User: The target is a bacterial DUF971 domain-containing protein, and the binder is a nanobody.

Target sequence: MIGCKSLQLKRLQRSSPNQISLQWDDGHLGITSLRTLRDACPCAGCKGETVLFQTYVPPPADTEIPGRYVLKGAETIGNYAMRLIWEDGHQEGIYTWEHLRSLCECEECIGRRRWQK

Starting nanobody: QVQLVESGGGLVQVGGSLRLSCVVSGSVSENDNLGWYRQAPGKRREMVADILPGDLPIYAGSVKGRFTISRDNAKKTSYLQMNNVKPEDTGVYYCRLDSDYEYWGQGTQVTVSS

Where do they meet?

Model: The site lies mostly on target strands, around R11 to R14 and K72 to T76, with I20, R83, I85 and loop residue L71 nearby. The nanobody's CDR2 pairs backbone to backbone with target A74 and T76, while CDR3 reaches target R11. Numbering is sequential along each chain. All structures here are modeled, so every effect on binding is a prediction.

User: What does Y59H+Y101R do?

Model: Y59 in CDR2 makes backbone hydrogen bonds with target A74 and T76, while Y101 in CDR3 has no stable contact. Predicted binding is stronger, and this becomes the working design. H59 keeps the same bonds and R101 finds no lasting partner, so the contacts don't explain the gain.

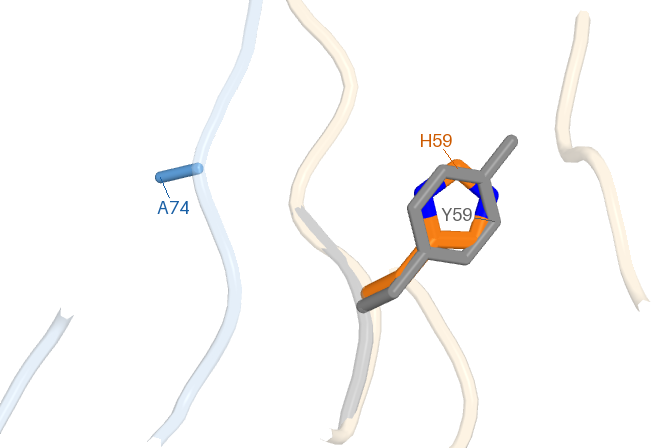
Y59H beside target A74, with the old side chain gray, the new one orange and the target blue. Each close-up shows one of several predicted models, with close polar atoms joined by dashes; only those that persist from model to model count as bonds in the text.

User: And P57W+I58V+H59Y?

Model: In CDR2, P57 touches target G73 and pairs with A74, I58 touches target L12 and A74, and H59 supplies backbone bonds. This design has stronger predicted binding and becomes the working design. W57 adds hydrogen bonds to target K72 and lies across K72, G73, A74 and I85. V58 touches only target A74, and Y59 keeps the pairing. The broad indole plausibly covers surface left open by the target's small glycine and alanine, though its contribution isn't isolated.

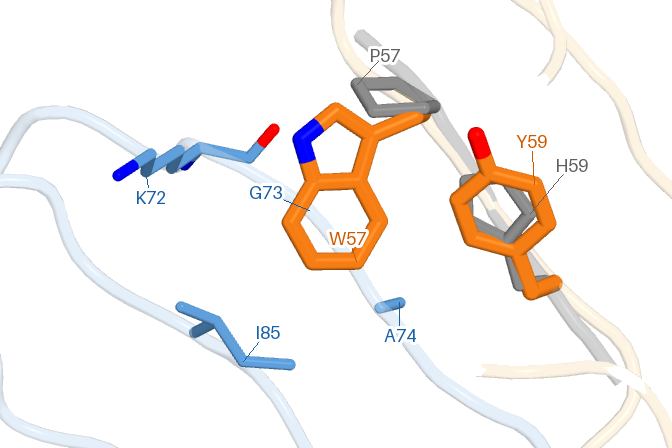
P57W+H59Y with target K72, G73, A74 and I85.

User: How about G54A+V58N?

Model: G54 in CDR2 grazes target R14, and V58 rests against target A74. Predicted binding is far weaker, and the nanobody cannot be placed reliably. Polar asparagine may suit that nonpolar contact poorly.

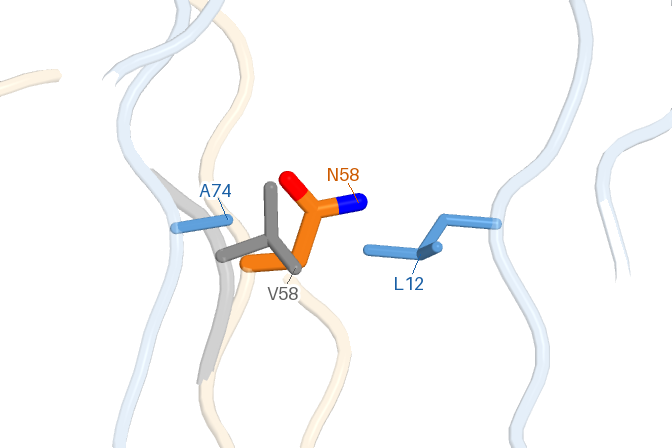
V58N with target L12 and A74.

User: What happens with L56S+W57V+V58T?

Model: L56 in CDR2 lies against target L71, K72 and G73, W57 covers the adjoining strand surface, and V58 meets target A74. The result is much weaker predicted binding, with no trustworthy pose. Smaller or more polar side chains probably bury too little of the strand.

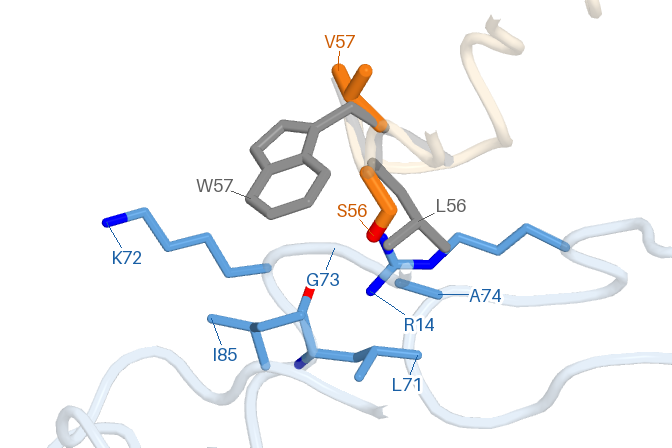
L56S+W57V laid onto the earlier design's pose, with target L71 to A74 and I85.

User: What about L52G+P53I+L56G?

Model: In CDR2, L52 touches target L12 and Q13, P53 contacts target R14 and hydrogen-bonds to it through the backbone, and L56 covers target L71 to G73. Predicted binding becomes far weaker. The pose is uncertain, but the glycines likely remove hydrophobic packing and loosen the loop.

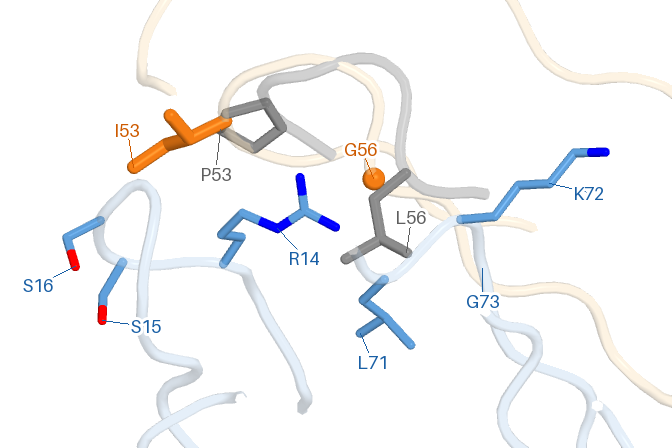
P53I+L56G with target R14 to S16 and L71 to G73.

User: How does W57I+V58M fare?

Model: W57 spans target K72 to A74 and I85, and V58 touches target A74. It comes out much weaker in predicted binding. I57 retains the backbone pairing but loses the side-chain packing, while M58 still meets target A74. This suggests that pairing cannot make up for the indole's coverage.

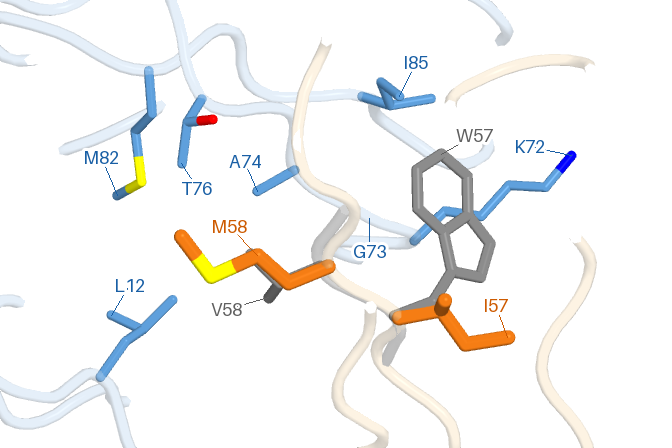
W57I+V58M with target L12, K72 to A74 and I85.

User: And L52F+L56V+V58I?

Model: L52 contacts target L12 and Q13, L56 target L71 to G73, and V58 target A74. Here predicted binding is far weaker. I58 gains target L12, but F52 loses target Q13 and V56 keeps only target L71. All remain hydrophobic, so shape and reach seem to matter.

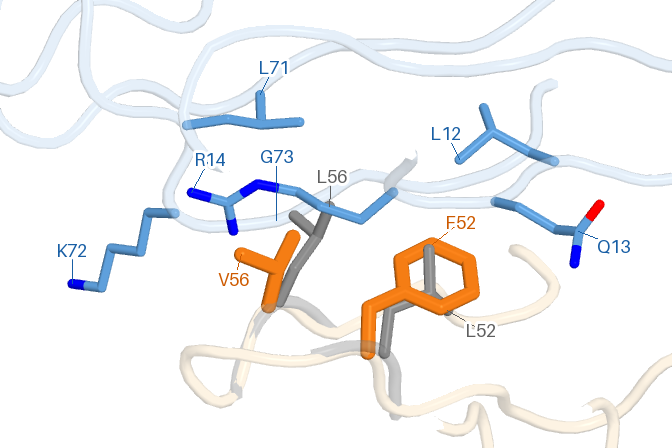
L52F+L56V with target L12 to R14 and L71 to G73.

User: What does L52K+Y59F give?

Model: L52 sits against target L12 and Q13, and Y59 pairs with target A74 and T76. Much weaker predicted binding follows. K52 hydrogen-bonds to target L12 and Q13, and F59 keeps the pairing. However, N33 in CDR1 loses its bond to the target L12 backbone, and P53 its packing against target R14. The new bonds may not repay the cost of partly burying a charge.

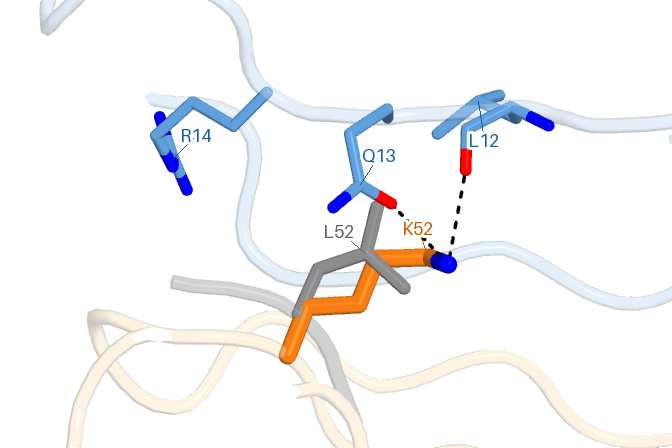
L52K with target L12, Q13 and R14.

User: What about G54Q+D55E?

Model: These CDR2 residues only brush the target, G54 at R14 and D55 at K72. Predicted binding is essentially unchanged, so the working design stays. Q54 leans on target R14 and hydrogen-bonds to it, while E55 remains peripheral. An exposed bond may gain little over bonding to water.

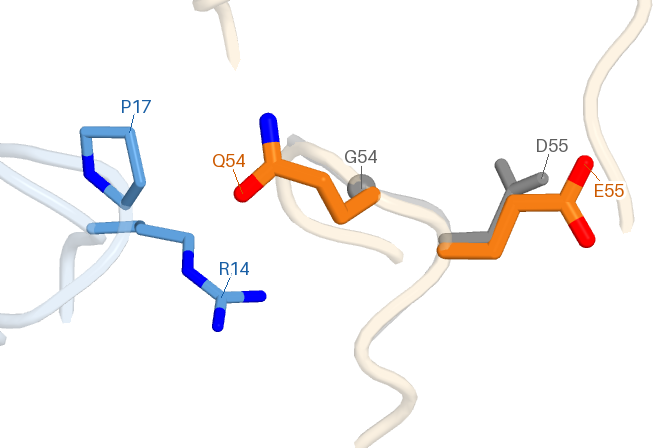
G54Q+D55E with target R14 and P17.

User: And N31D+W57P+V58M?

Model: N31 in CDR1 has no persistent contact, W57 covers target K72 to A74 and I85, and V58 meets target A74. Binding is predicted to be far weaker. No dependable pose emerges, so loss of the indole is only a plausible cause.

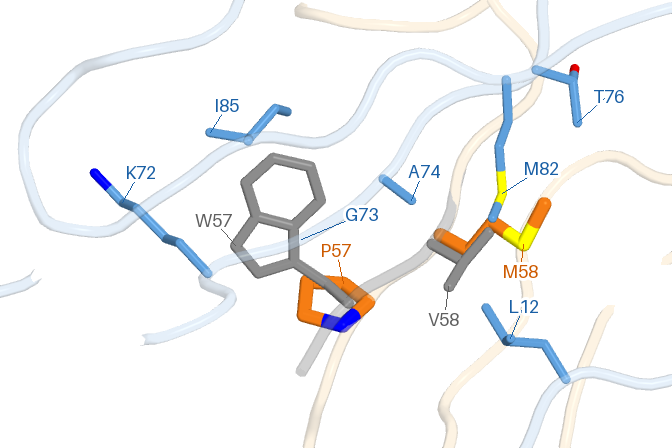
W57P+V58M with target L12, K72 to A74 and I85.

User: How does W57I+Y59L+D98W compare?

Model: W57 and Y59 run along target K72 to T76, and D98 in CDR3 forms a salt bridge with target R11. Predicted binding is much weaker. The backbone pairing survives, but I57 lacks the indole's packing, and W98 touches target R11 and Q13 without the salt bridge. Either loss could contribute.

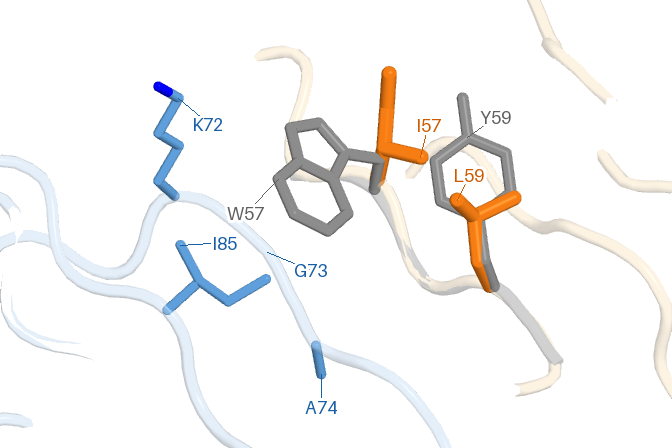
W57I+Y59L with target K72, G73, A74 and I85.

User: What happens with P53N+R96H?

Model: P53 touches and hydrogen-bonds to target R14, while R96 in CDR3 sits near the similarly charged target R11. The pair makes predicted binding far weaker. N53 bonds to the target R14 backbone, H96 has no stable contact, and L52 loses target Q13. A shifted CDR2 may outweigh any relief of repulsion, or R96 may have a role the contacts miss.

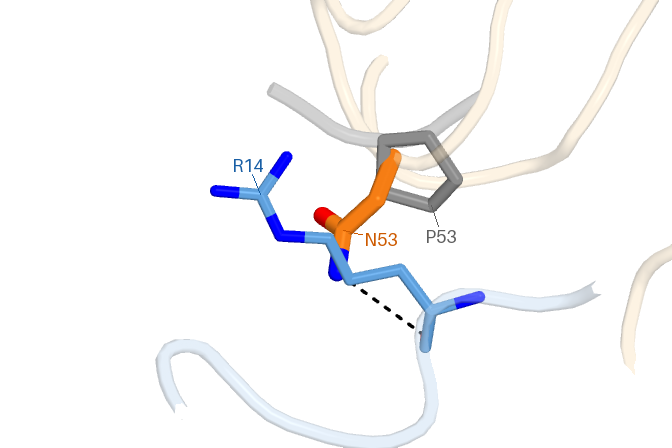
P53N with target R14.

User: And L56M+W57F?

Model: L56 and W57 together cover target L71 to A74 and I85. Predicted binding turns out much weaker. M56 preserves leucine's contacts, whereas F57 keeps only the backbone bonds. A smaller aromatic ring apparently cannot reproduce tryptophan's fit, though methionine may share the blame.

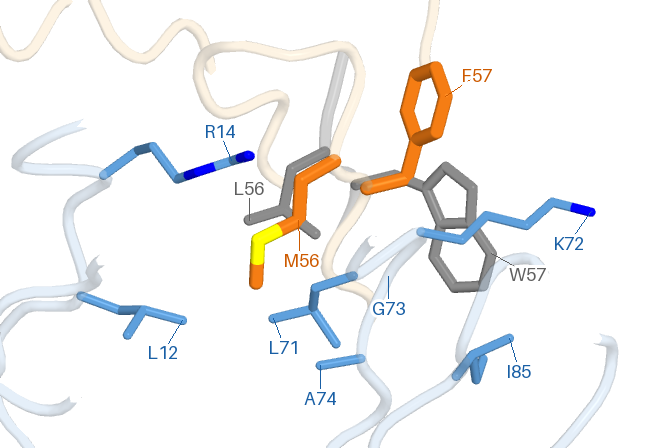
L56M+W57F with target L71 to A74 and I85.

User: What about V28A+P53G+W57P?

Model: V28 in CDR1 makes no lasting contact, P53 engages target R14, and W57 spans target K72 to A74 and I85. This gives far weaker predicted binding. G53 scarcely reaches target R14, P57 loses target K72 and I85, and L52 loses target Q13. The lost packing probably outweighs a new salt bridge from D55 to target R14.

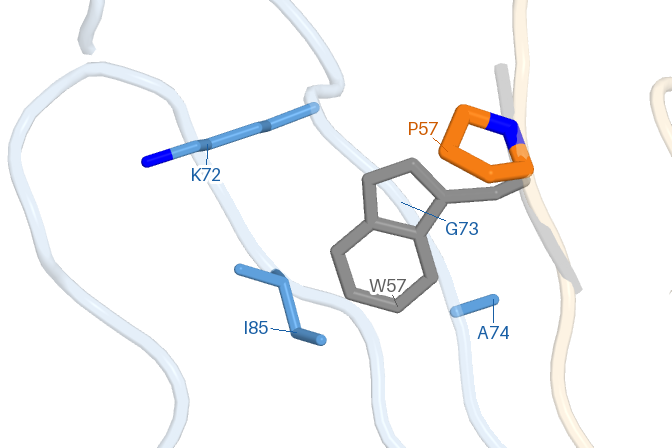
W57P with target K72, G73, A74 and I85.

User: How does L52W+P53D+W57S do?

Model: L52 and P53 lie along target L12 to R14, and W57 along target K72 to A74. Predicted binding is much weaker, with no reliable placement. Crowding at binder position 52 and lost coverage at 57 are both possible reasons.

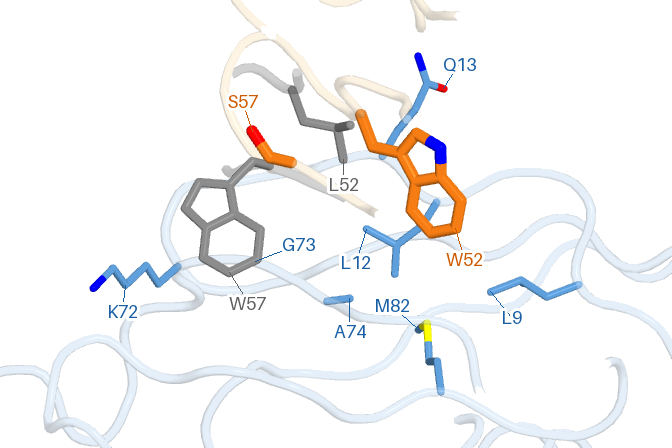
L52W+W57S with target L12, Q13 and K72 to A74.

User: And P53A+Y59K+S99A?

Model: P53 engages target R14, Y59 pairs with target A74 and T76, and S99 in CDR3 skims target R11 and Q13. Predicted binding is stronger, making this the working design. A53 and K59 preserve the earlier contacts, and A99 has no steady partner. W57 now also touches target E75, while framework K64 lies near the like-charged target R83. The paired strands may settle more snugly, but no single substitution can take the credit.

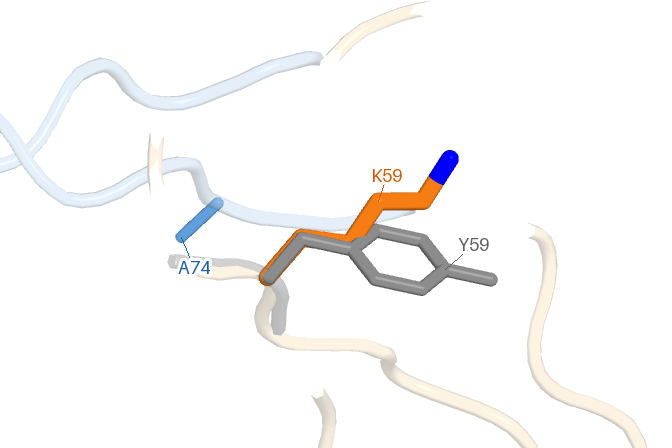
Y59K with target A74.

User: What does L52V+G54E+D98G do?

Model: L52 touches target L12 and Q13, G54 grazes target R14, and D98 forms the salt bridge with target R11. The design is far weaker in predicted binding. V52 reaches only target L12, E54 and G98 make no stable contacts, and N33 loses its hydrogen bond. Shorter side chains at 52 and 98 likely loosen the hold on this strand.

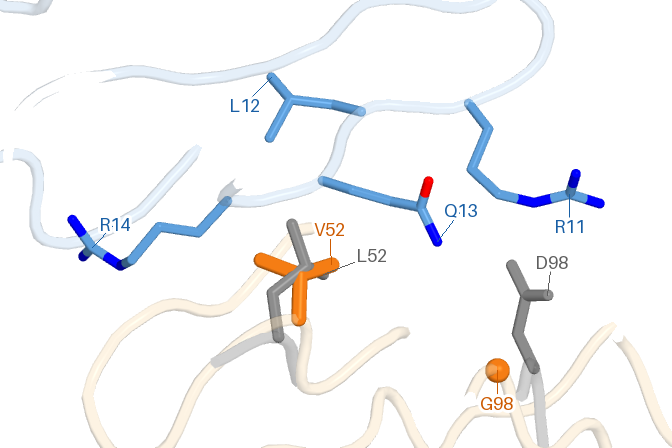
L52V+D98G with target R11 to R14.

User: How about A53E+L56W+W57R?

Model: A53 meets target R14, while L56 and W57 cover target L71 to E75 and I85. Predicted binding ends up much weaker, and the pose is unresolved. Added bulk and charge may disrupt a closely fitted patch.

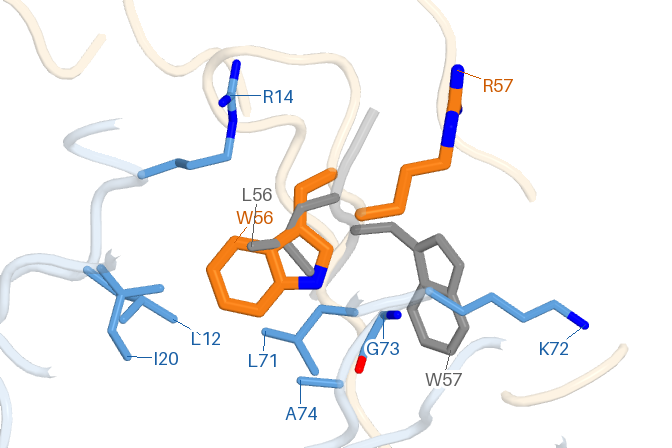
L56W+W57R with target R14, I20 and L71 to A74.

User: And L52I+K59F?

Model: L52 rests on target L12 and Q13, and K59 pairs with target A74 and T76. Predicted binding is far weaker. Both new residues keep those contacts and D55 gains a salt bridge to target R14, but W57 loses packing against target A74 and E75. A subtle shift may be responsible, though the contacts hardly explain so large a drop.

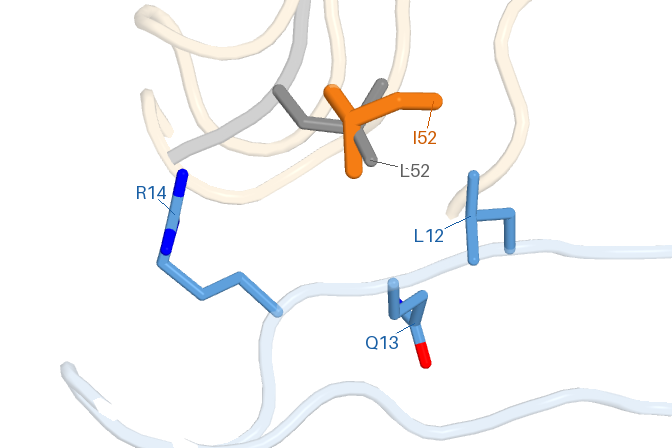
L52I with target L12, Q13 and R14.

User: Which design is best overall, and what does this target want?

Model: The best carries P53A+P57W+I58V+Y59K+S99A+Y101R. Its predicted binding is far stronger than the starting nanobody's, and its interface is modeled with confidence.

Final sequence: QVQLVESGGGLVQVGGSLRLSCVVSGSVSENDNLGWYRQAPGKRREMVADILAGDLWVKAGSVKGRFTISRDNAKKTSYLQMNNVKPEDTGVYYCRLDADREYWGQGTQVTVSS

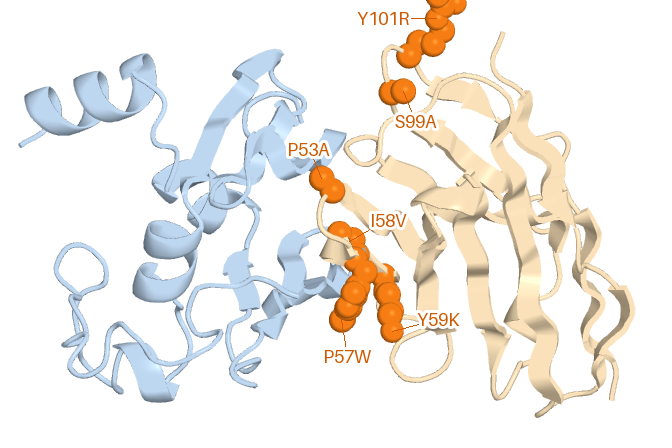
The final complex, with the target pale blue, the binder pale orange and side chains that differ from the start as orange spheres.

The predictions favor a binder whose backbone at 57, 59 and 61 pairs with target K72, A74 and T76, with tryptophan at 57 covering that strand and reaching target I85. They favor leucine at 52 against target L12 and Q13, and leucine at 56 against target L71 to G73. Compact alanine or proline suits 53 beside target R14, and valine suits 58. Position 59 bonds through its backbone, with lysine in the best design. Around this core, N33 bonds to the target L12 backbone, and D98 and K64 form salt bridges with target R11 and E75, respectively.

The predictions disfavor replacing W57 or either leucine, even with similar residues, and removing the acid at 98. Because the substitutions come in groups, these preferences are inferences, but added hydrogen bonds or salt bridges repeatedly fail to rescue designs that lose close CDR2 packing.